The target is a nitroreductase family deazaflavin-dependent oxidoreductase from the Terrabacteria group.

Target sequence: MPDISDAARRALSSDKTIDITTTGKQTGQPRKTEIWFMYIEGRVFITGTPGQRDWYANLVSNPDFTFHLKESAKIDLTARATPVTEPEERRRVMSAPETEWYRGQATMDQLITGSPMIEVHFD

Starting nanobody, numbered sequentially along the chain: EVQLVESGGGVVQPGGSLRLSCAASGFTISEAIMYWYRQAAGIERELIASIYPSGSTYYVDSVKGRFTISRDNSENTMYLQMNSLRAEDTGLYYCASFYLDDDDPFWIKLYWGQGTLVTVSS

The two are predicted to dock like this:
Amino acid sequence: MPDISDAARRALSSDKTIDITTTGKQTGQPRKTEIWFMYIEGRVFITGTPGQRDWYANLVSNPDFTFHLKESAKIDLTARATPVTEPEERRRVMSAPETEWYRGQATMDQLITGSPMIEVHFD
Amino acid sequence: EVQLVESGGGVVQPGGSLRLSCAASGFTISEAIMYWYRQAAGIERELIASIYPSGSTYYVDSVKGRFTISRDNSENTMYLQMNSLRAEDTGLYYCASFYLDDDDPFWIKLYWGQGTLVTVSS
Repeated sequence: MPDISDAARRALSSDKTIDITTTGKQTGQPRKTEIWFMYIEGRVFITGTPGQRDWYANLVSNPDFTFHLKESAKIDLTARATPVTEPEERRRVMSAPETEWYRGQATMDQLITGSPMIEVHFD
Repeated sequence: EVQLVESGGGVVQPGGSLRLSCAASGFTISEAIMYWYRQAAGIERELIASIYPSGSTYYVDSVKGRFTISRDNSENTMYLQMNSLRAEDTGLYYCASFYLDDDDPFWIKLYWGQGTLVTVSS
């Protein structure tokens, strides 16, 4: 969506650490979590090492969240999450230079089958 | 066993309406992300609409304002109301589901229906 500011566009291309505010699956209450995002060829992803994550369960239940830029800019973006479920797309994300750290933590097969992964859309 | 069964496809003139159904068994649709995809001949399936457990919905631009996704949790059934149909809406329509299963660590598995054919022709 082309409505985001130039400062937000620059921050998406350069920053790594954000906060996200999701809706708690069980409580319905806002939950703020610090997390990394990956900017890969103009697309934005949030992932983790294999295993259960509350932020992922929250986003599968309610995809609407706030993406809080906080490094090079302090800007809140309205965002929507979509789970990345296709094995080939998950492999492509986990093979990118930006996700190298994860390949040091788990095998590619473990990352493809067990990592929470969402794509972020700004509308 | 998870099963998704689509129905309601048929032949309709341009400007007409159809309502597709997706009956689900083996899981509770209110706990899943439910999807409608369509596939025109020679083209990859495309996601056209989704509904989340929260009730949040998404539509691809080409169907916004014409199609409405909904669900009836008591019938464990999802619907797609299609209005103002165009020739380019012709294709196979599939429902799909994604849900987190604490007993199954496969975070990437979608369950698919078999598809129902929609033909829009004059």

All structures here are computed, and each change in binding reflects how a model judges the predicted interface, with nothing measured.

Q: With the starting nanobody as the template, the best design so far, what does P53->I/S56->K/W107->F do?

A: It is expected to hurt, so the template stays. In CDR3, W107 lies against target G51, Q52, Y56 and G114 and hydrogen-bonds to the G114 backbone. Phenylalanine, smaller and lacking the ring NH, only grazes target T113 and G114. In CDR2, I53 adds target V60 to the proline's contact with S61, while K56 trades the serine's packing on target P63 and hydrogen bond to D64 for a salt bridge with D64. Binder I108 also leaves target T85. Losing the tryptophan is a plausible cause, but the three replacements cannot be separated.

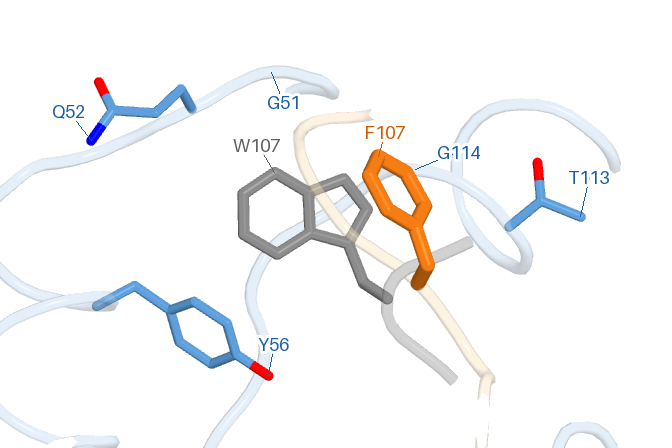
W107->F near target G51, Q52, Y56, T113 and G114, with the old side chain gray, the new one orange and target residues blue. In every panel, a dashed line is a polar contact in that particular model; the text counts only contacts that most of the models share.

Q: What about L110->Y alone, in CDR3?

A: This mutant is computed to be unfavorable and is set aside. Tyrosine keeps the leucine's contact with target T85 and adds a hydrogen bond to its backbone. However, binder F98 loses target V60 and P83, and binder L100 also loses V60. The new bond may be worth less than that nonpolar packing.

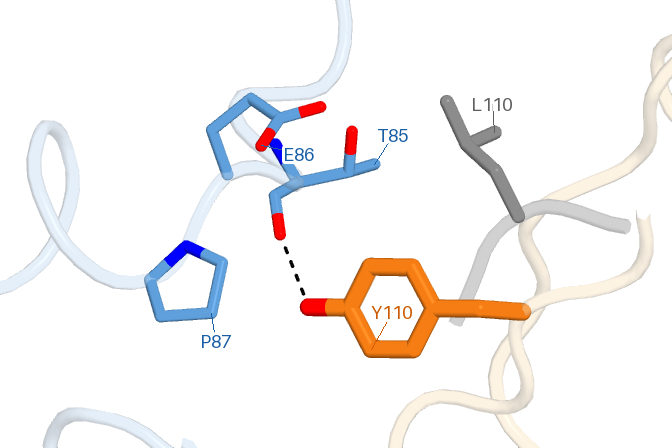
L110->Y beside target T85, E86 and P87.

Q: How does S56->T/F106->N/L110->Y fare?

A: It is predicted to be severely damaging, and none of it is kept. In the template, S56 meets target P63 and D64, F106 brushes target T113, and L110 rests on target T85. The mutant cannot be placed reliably on the target, so there are no new contacts to show which replacement matters.

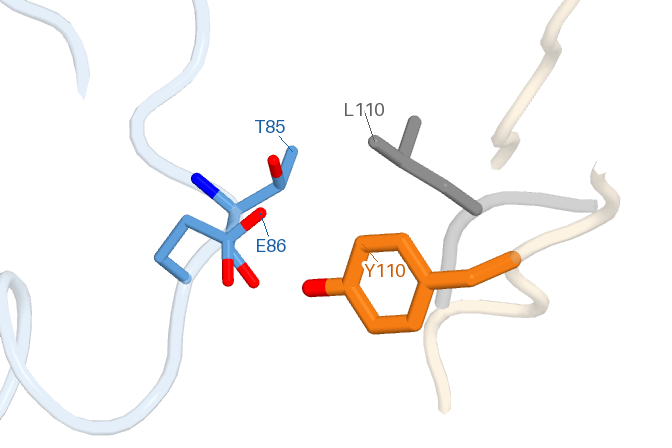
L110->Y near target T85 and E86, with the mutant laid onto the template's pose.

Q: Suppose the replacement is L110->N?

A: Asparagine is expected to hurt, and leucine stays. Both touch target T85, so the contacts do not explain the difference. Perhaps a small polar amide covers the threonine's methyl group less well.

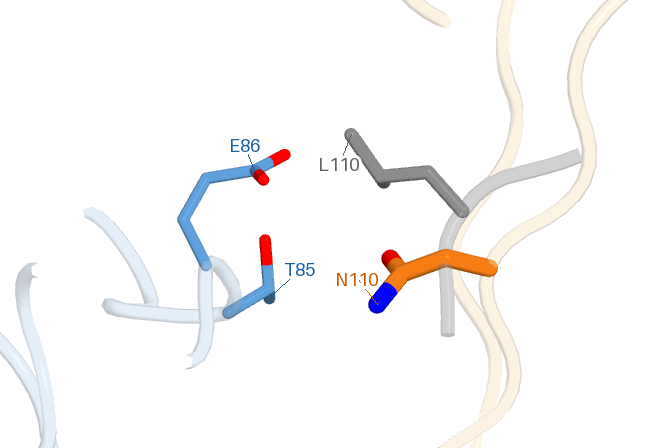
L110->N beside target T85 and E86.

Q: What happens nearby in CDR3 with I108->P?

A: Proline is predicted to be tolerated, performing about as well as the template, which is retained. It keeps the isoleucine's contacts with target T85 and R90 and adds T113. The loop apparently accepts a constrained backbone here, but the extra contact brings no clear benefit.

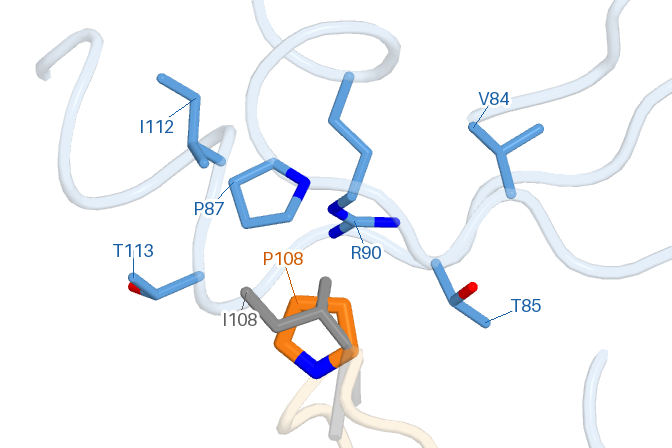
I108->P among target residues including T85, R90 and T113.

Q: What comes of L100->F/W107->L/I108->D, all in CDR3?

A: The combination is computed to be highly unfavorable and is dropped. In the template, L100 covers target Y56, A57 and V60, W107 spans target G51, Q52, Y56 and G114, and I108 meets target T85 and R90. Aspartate might in principle pair with that arginine, but the mutant has no dependable pose in which to check. Reshaping two large nonpolar side chains may spoil the fit, though no single replacement can be blamed.

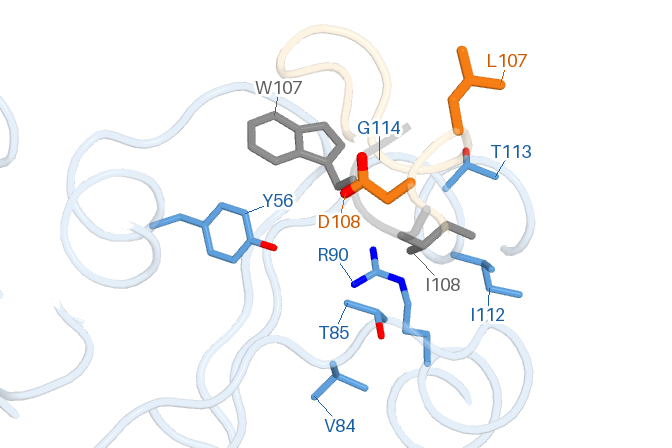
I108->D and W107->L near target Y56, T85, R90 and G114, with the mutant laid onto the template's pose.

Q: And I108->S?

A: Serine is computed to be favorable, and this mutant becomes the template. Where isoleucine presses against target T85 and R90, serine only skims T85, and binder W107 loses its packing against target Y56. These losses do not explain the gain. One possibility is that a small polar side chain sits more easily beside the charged R90 in this pose.

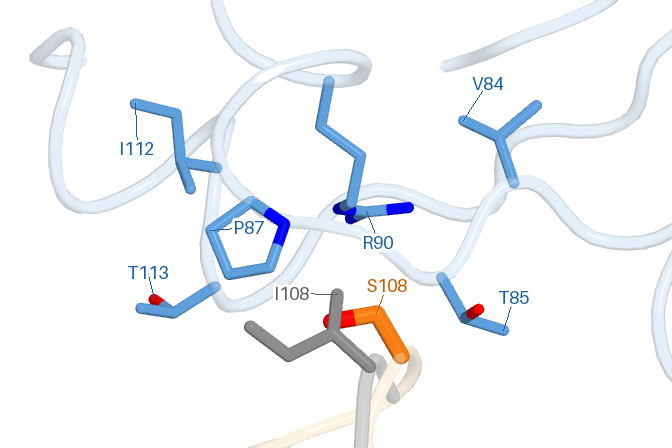
I108->S among target residues including T85, R90 and T113.

Q: With S108 in place, what does F98->L do?

A: It is expected to help, and the template now carries L98 as well. Phenylalanine, at the start of CDR3, touches target V60, P83 and T85, whereas leucine keeps only P83. Meanwhile binder S108 gains a hydrogen bond to target R90. A smaller side chain that is still nonpolar may let the loop settle into a better position.

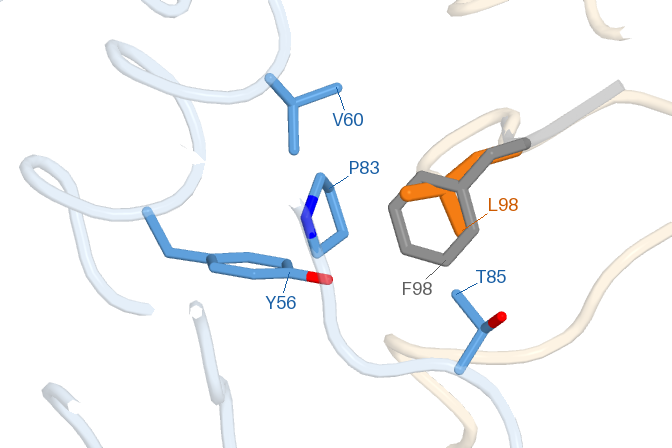
F98->L near target Y56, V60, P83 and T85.

Q: How does L110->Y behave on this template?

A: Here it is predicted to be strongly damaging, and leucine remains. Either side chain rests on target T85, so the differences lie elsewhere in the loop. Binder S108 loses both its packing and its hydrogen bond with target R90, while binder W107 gains contact with target R53 but gives up a backbone hydrogen bond with Y56. As before, the bulkier ring seems to disturb its CDR3 neighbors.

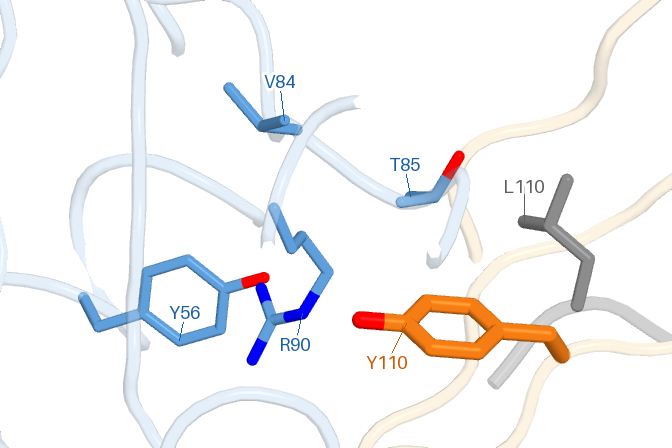
L110->Y near target Y56, V84, T85 and R90.

Q: What is the effect of L100->A?

A: Alanine is expected to hurt badly, so the template is unchanged. Leucine lies across Y56, A57 and V60 on a target helix. Alanine reaches none of them and shows only a backbone hydrogen bond with target K25. Binder L98 picks up target T85, but binder S108 loses its hydrogen bond to target R90. A lone methyl group is probably too short to cover this nonpolar patch.

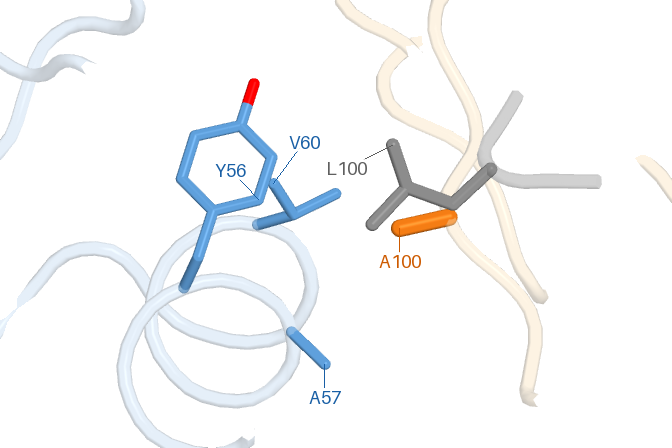
L100->A beside target Y56, A57 and V60.

Q: Over in CDR2, what about Y52->I?

A: The computed result is very unfavorable, and tyrosine is retained. Its ring sits against target P63, and it hydrogen-bonds to the backbone of target A81. With isoleucine, the nanobody's placement becomes uncertain. Isoleucine has neither the flat ring nor the hydroxyl, and the loss of either could matter.

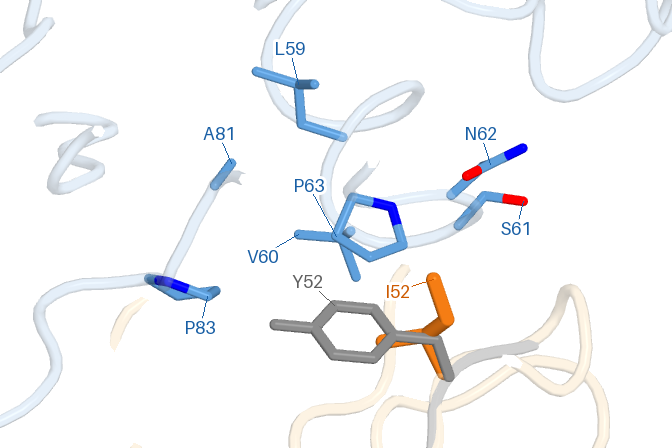
Y52->I near target P63, A81 and P83, with the mutant laid onto the template's pose.

Q: How does T57->K/S108->I/L110->Y turn out?

A: Together these are predicted to be advantageous, and all three enter the template. Binder position 57, in CDR2, makes no lasting target contact as threonine or lysine. S108 meets target T85 and R90 and hydrogen-bonds to the latter, while the restored isoleucine lies against target Y56 instead. Y110 keeps the leucine's contact with target T85.

Elsewhere, binder framework residue R45 forms a salt bridge with target E86, binder L98 reaches target V60, and binder D102 gains a backbone hydrogen bond with target Q52. Binder W107 loses its backbone hydrogen bond with target Y56. Since tyrosine alone fares poorly twice, and serine earlier outperforms isoleucine, the likely lesson is that these positions depend on their surroundings. CDR3 appears to sit differently, and no one replacement can take the credit.

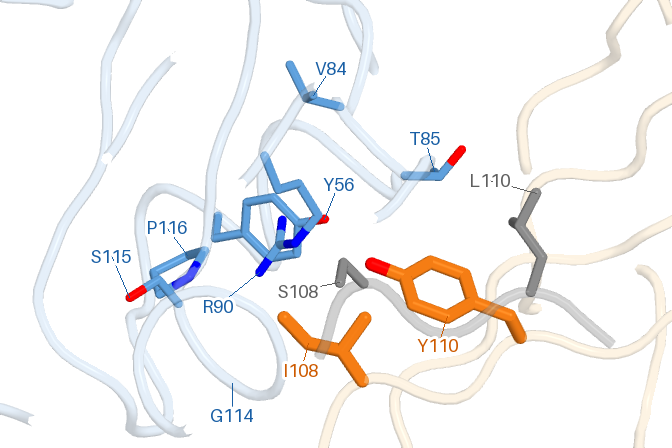
S108->I and L110->Y near target Y56, T85 and R90, with the previous template laid onto the new pose.

Q: Starting from there, what does W107->V do?

A: Valine is computed to be deeply unfavorable and is not adopted. Tryptophan now spreads over target G51, Q52, R53, Y56 and A57, bridging a loop and the adjoining helix. No trustworthy arrangement emerges for the mutant. A short branched side chain presumably cannot stand in for so broad a ring system.

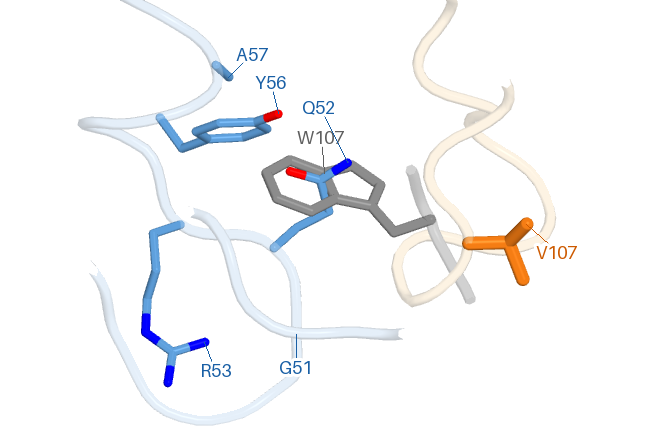
W107->V near target G51, Q52, R53, Y56 and A57.

Q: What if the replacement is L100->M?

A: This is expected to hurt greatly, and leucine stays. L100 still covers target Y56, A57 and V60, whereas methionine leaves the pose in doubt. Methionine is nonpolar and similar in size, but unbranched and more flexible. Taken with the alanine result, this suggests that the patch needs a particular shape as well as a greasy surface.

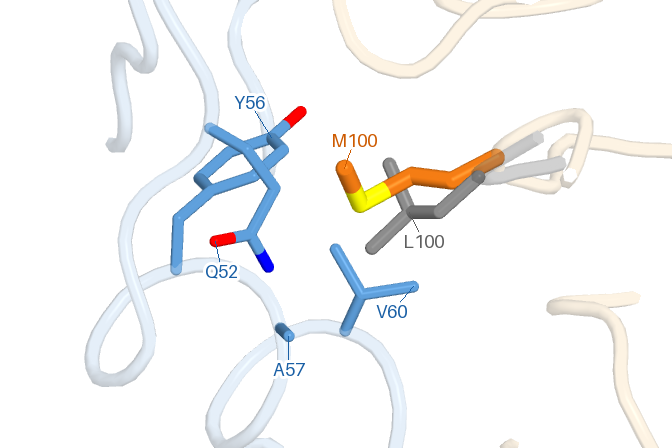
L100->M beside target Q52, Y56, A57 and V60.

Q: And P53->I on its own?

A: The prediction is that it is seriously damaging, so proline is kept. Proline touches target S61, and isoleucine touches both S61 and V60, while binder Y52 adds target P83. These added contacts do not account for the decline. Proline's rigid backbone may help hold CDR2 in shape, next to where binder S54 pairs with the backbone of target S61.

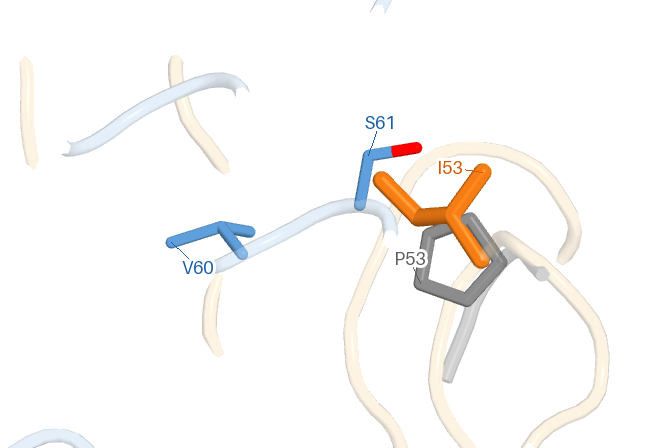
P53->I beside target V60 and S61.

Q: What happens with W107->L?

A: Leucine is computed to be highly unfavorable, and the template stands. The tryptophan's contacts with target G51, Q52, R53, Y56 and A57 vanish, leucine finds no consistent partner, and the nanobody shifts. Binder S56 gains a hydrogen bond to target D64, and binder L98 swaps target V60 for T85. The salt bridge from binder R45 to target E86 is lost, as is the bond from binder D102 to target Q52. Tryptophan thus seems to anchor the pose well beyond its own contacts.

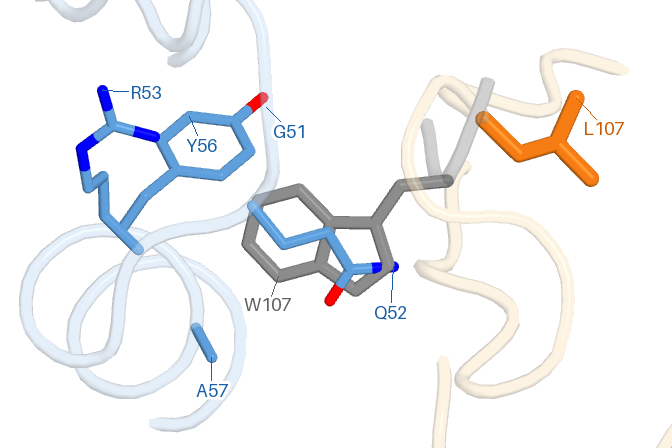
W107->L near target G51, Q52, R53, Y56 and A57.

The best design overall carries T57->K/F98->L/L110->Y, with position 108 back at isoleucine. It is predicted to bind far better than the start, and its interface is modelled with confidence.

Final sequence: EVQLVESGGGVVQPGGSLRLSCAASGFTISEAIMYWYRQAAGIERELIASIYPSGSKYYVDSVKGRFTISRDNSENTMYLQMNSLRAEDTGLYYCASLYLDDDDPFWIKYYWGQGTLVTVSS

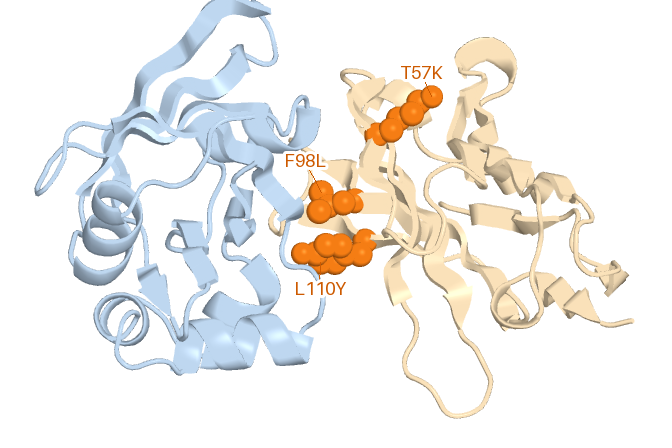
The whole final complex, with the target pale blue, the binder pale orange and the side chains that differ from the start as orange spheres.

The predictions favor a binder that covers the target helix bearing Y56, A57 and V60 with well-fitted nonpolar side chains. In CDR3, that means a broad tryptophan at 107, which also reaches the target loop from G51 to R53, a leucine at 100, and leucine in preference to phenylalanine at 98, against target V60 and P83. CDR1's I33 shares that last patch. In CDR2, they favor tyrosine at 52, for target P63 and the A81 backbone, and proline at 53. The best design adds polar links from binder S54, D102 and R45 to target S61, Q52 and E86 respectively, although those binder positions are never varied.

The predictions argue against shrinking binder W107, making L100 shorter or more flexible, putting isoleucine at 52 or 53, or placing asparagine at 110. Positions 108 and 110 are best judged with the rest of the binder, since Y110 is favored only in the company of K57, L98 and I108. An extra contact or hydrogen bond is not enough by itself to improve predicted binding.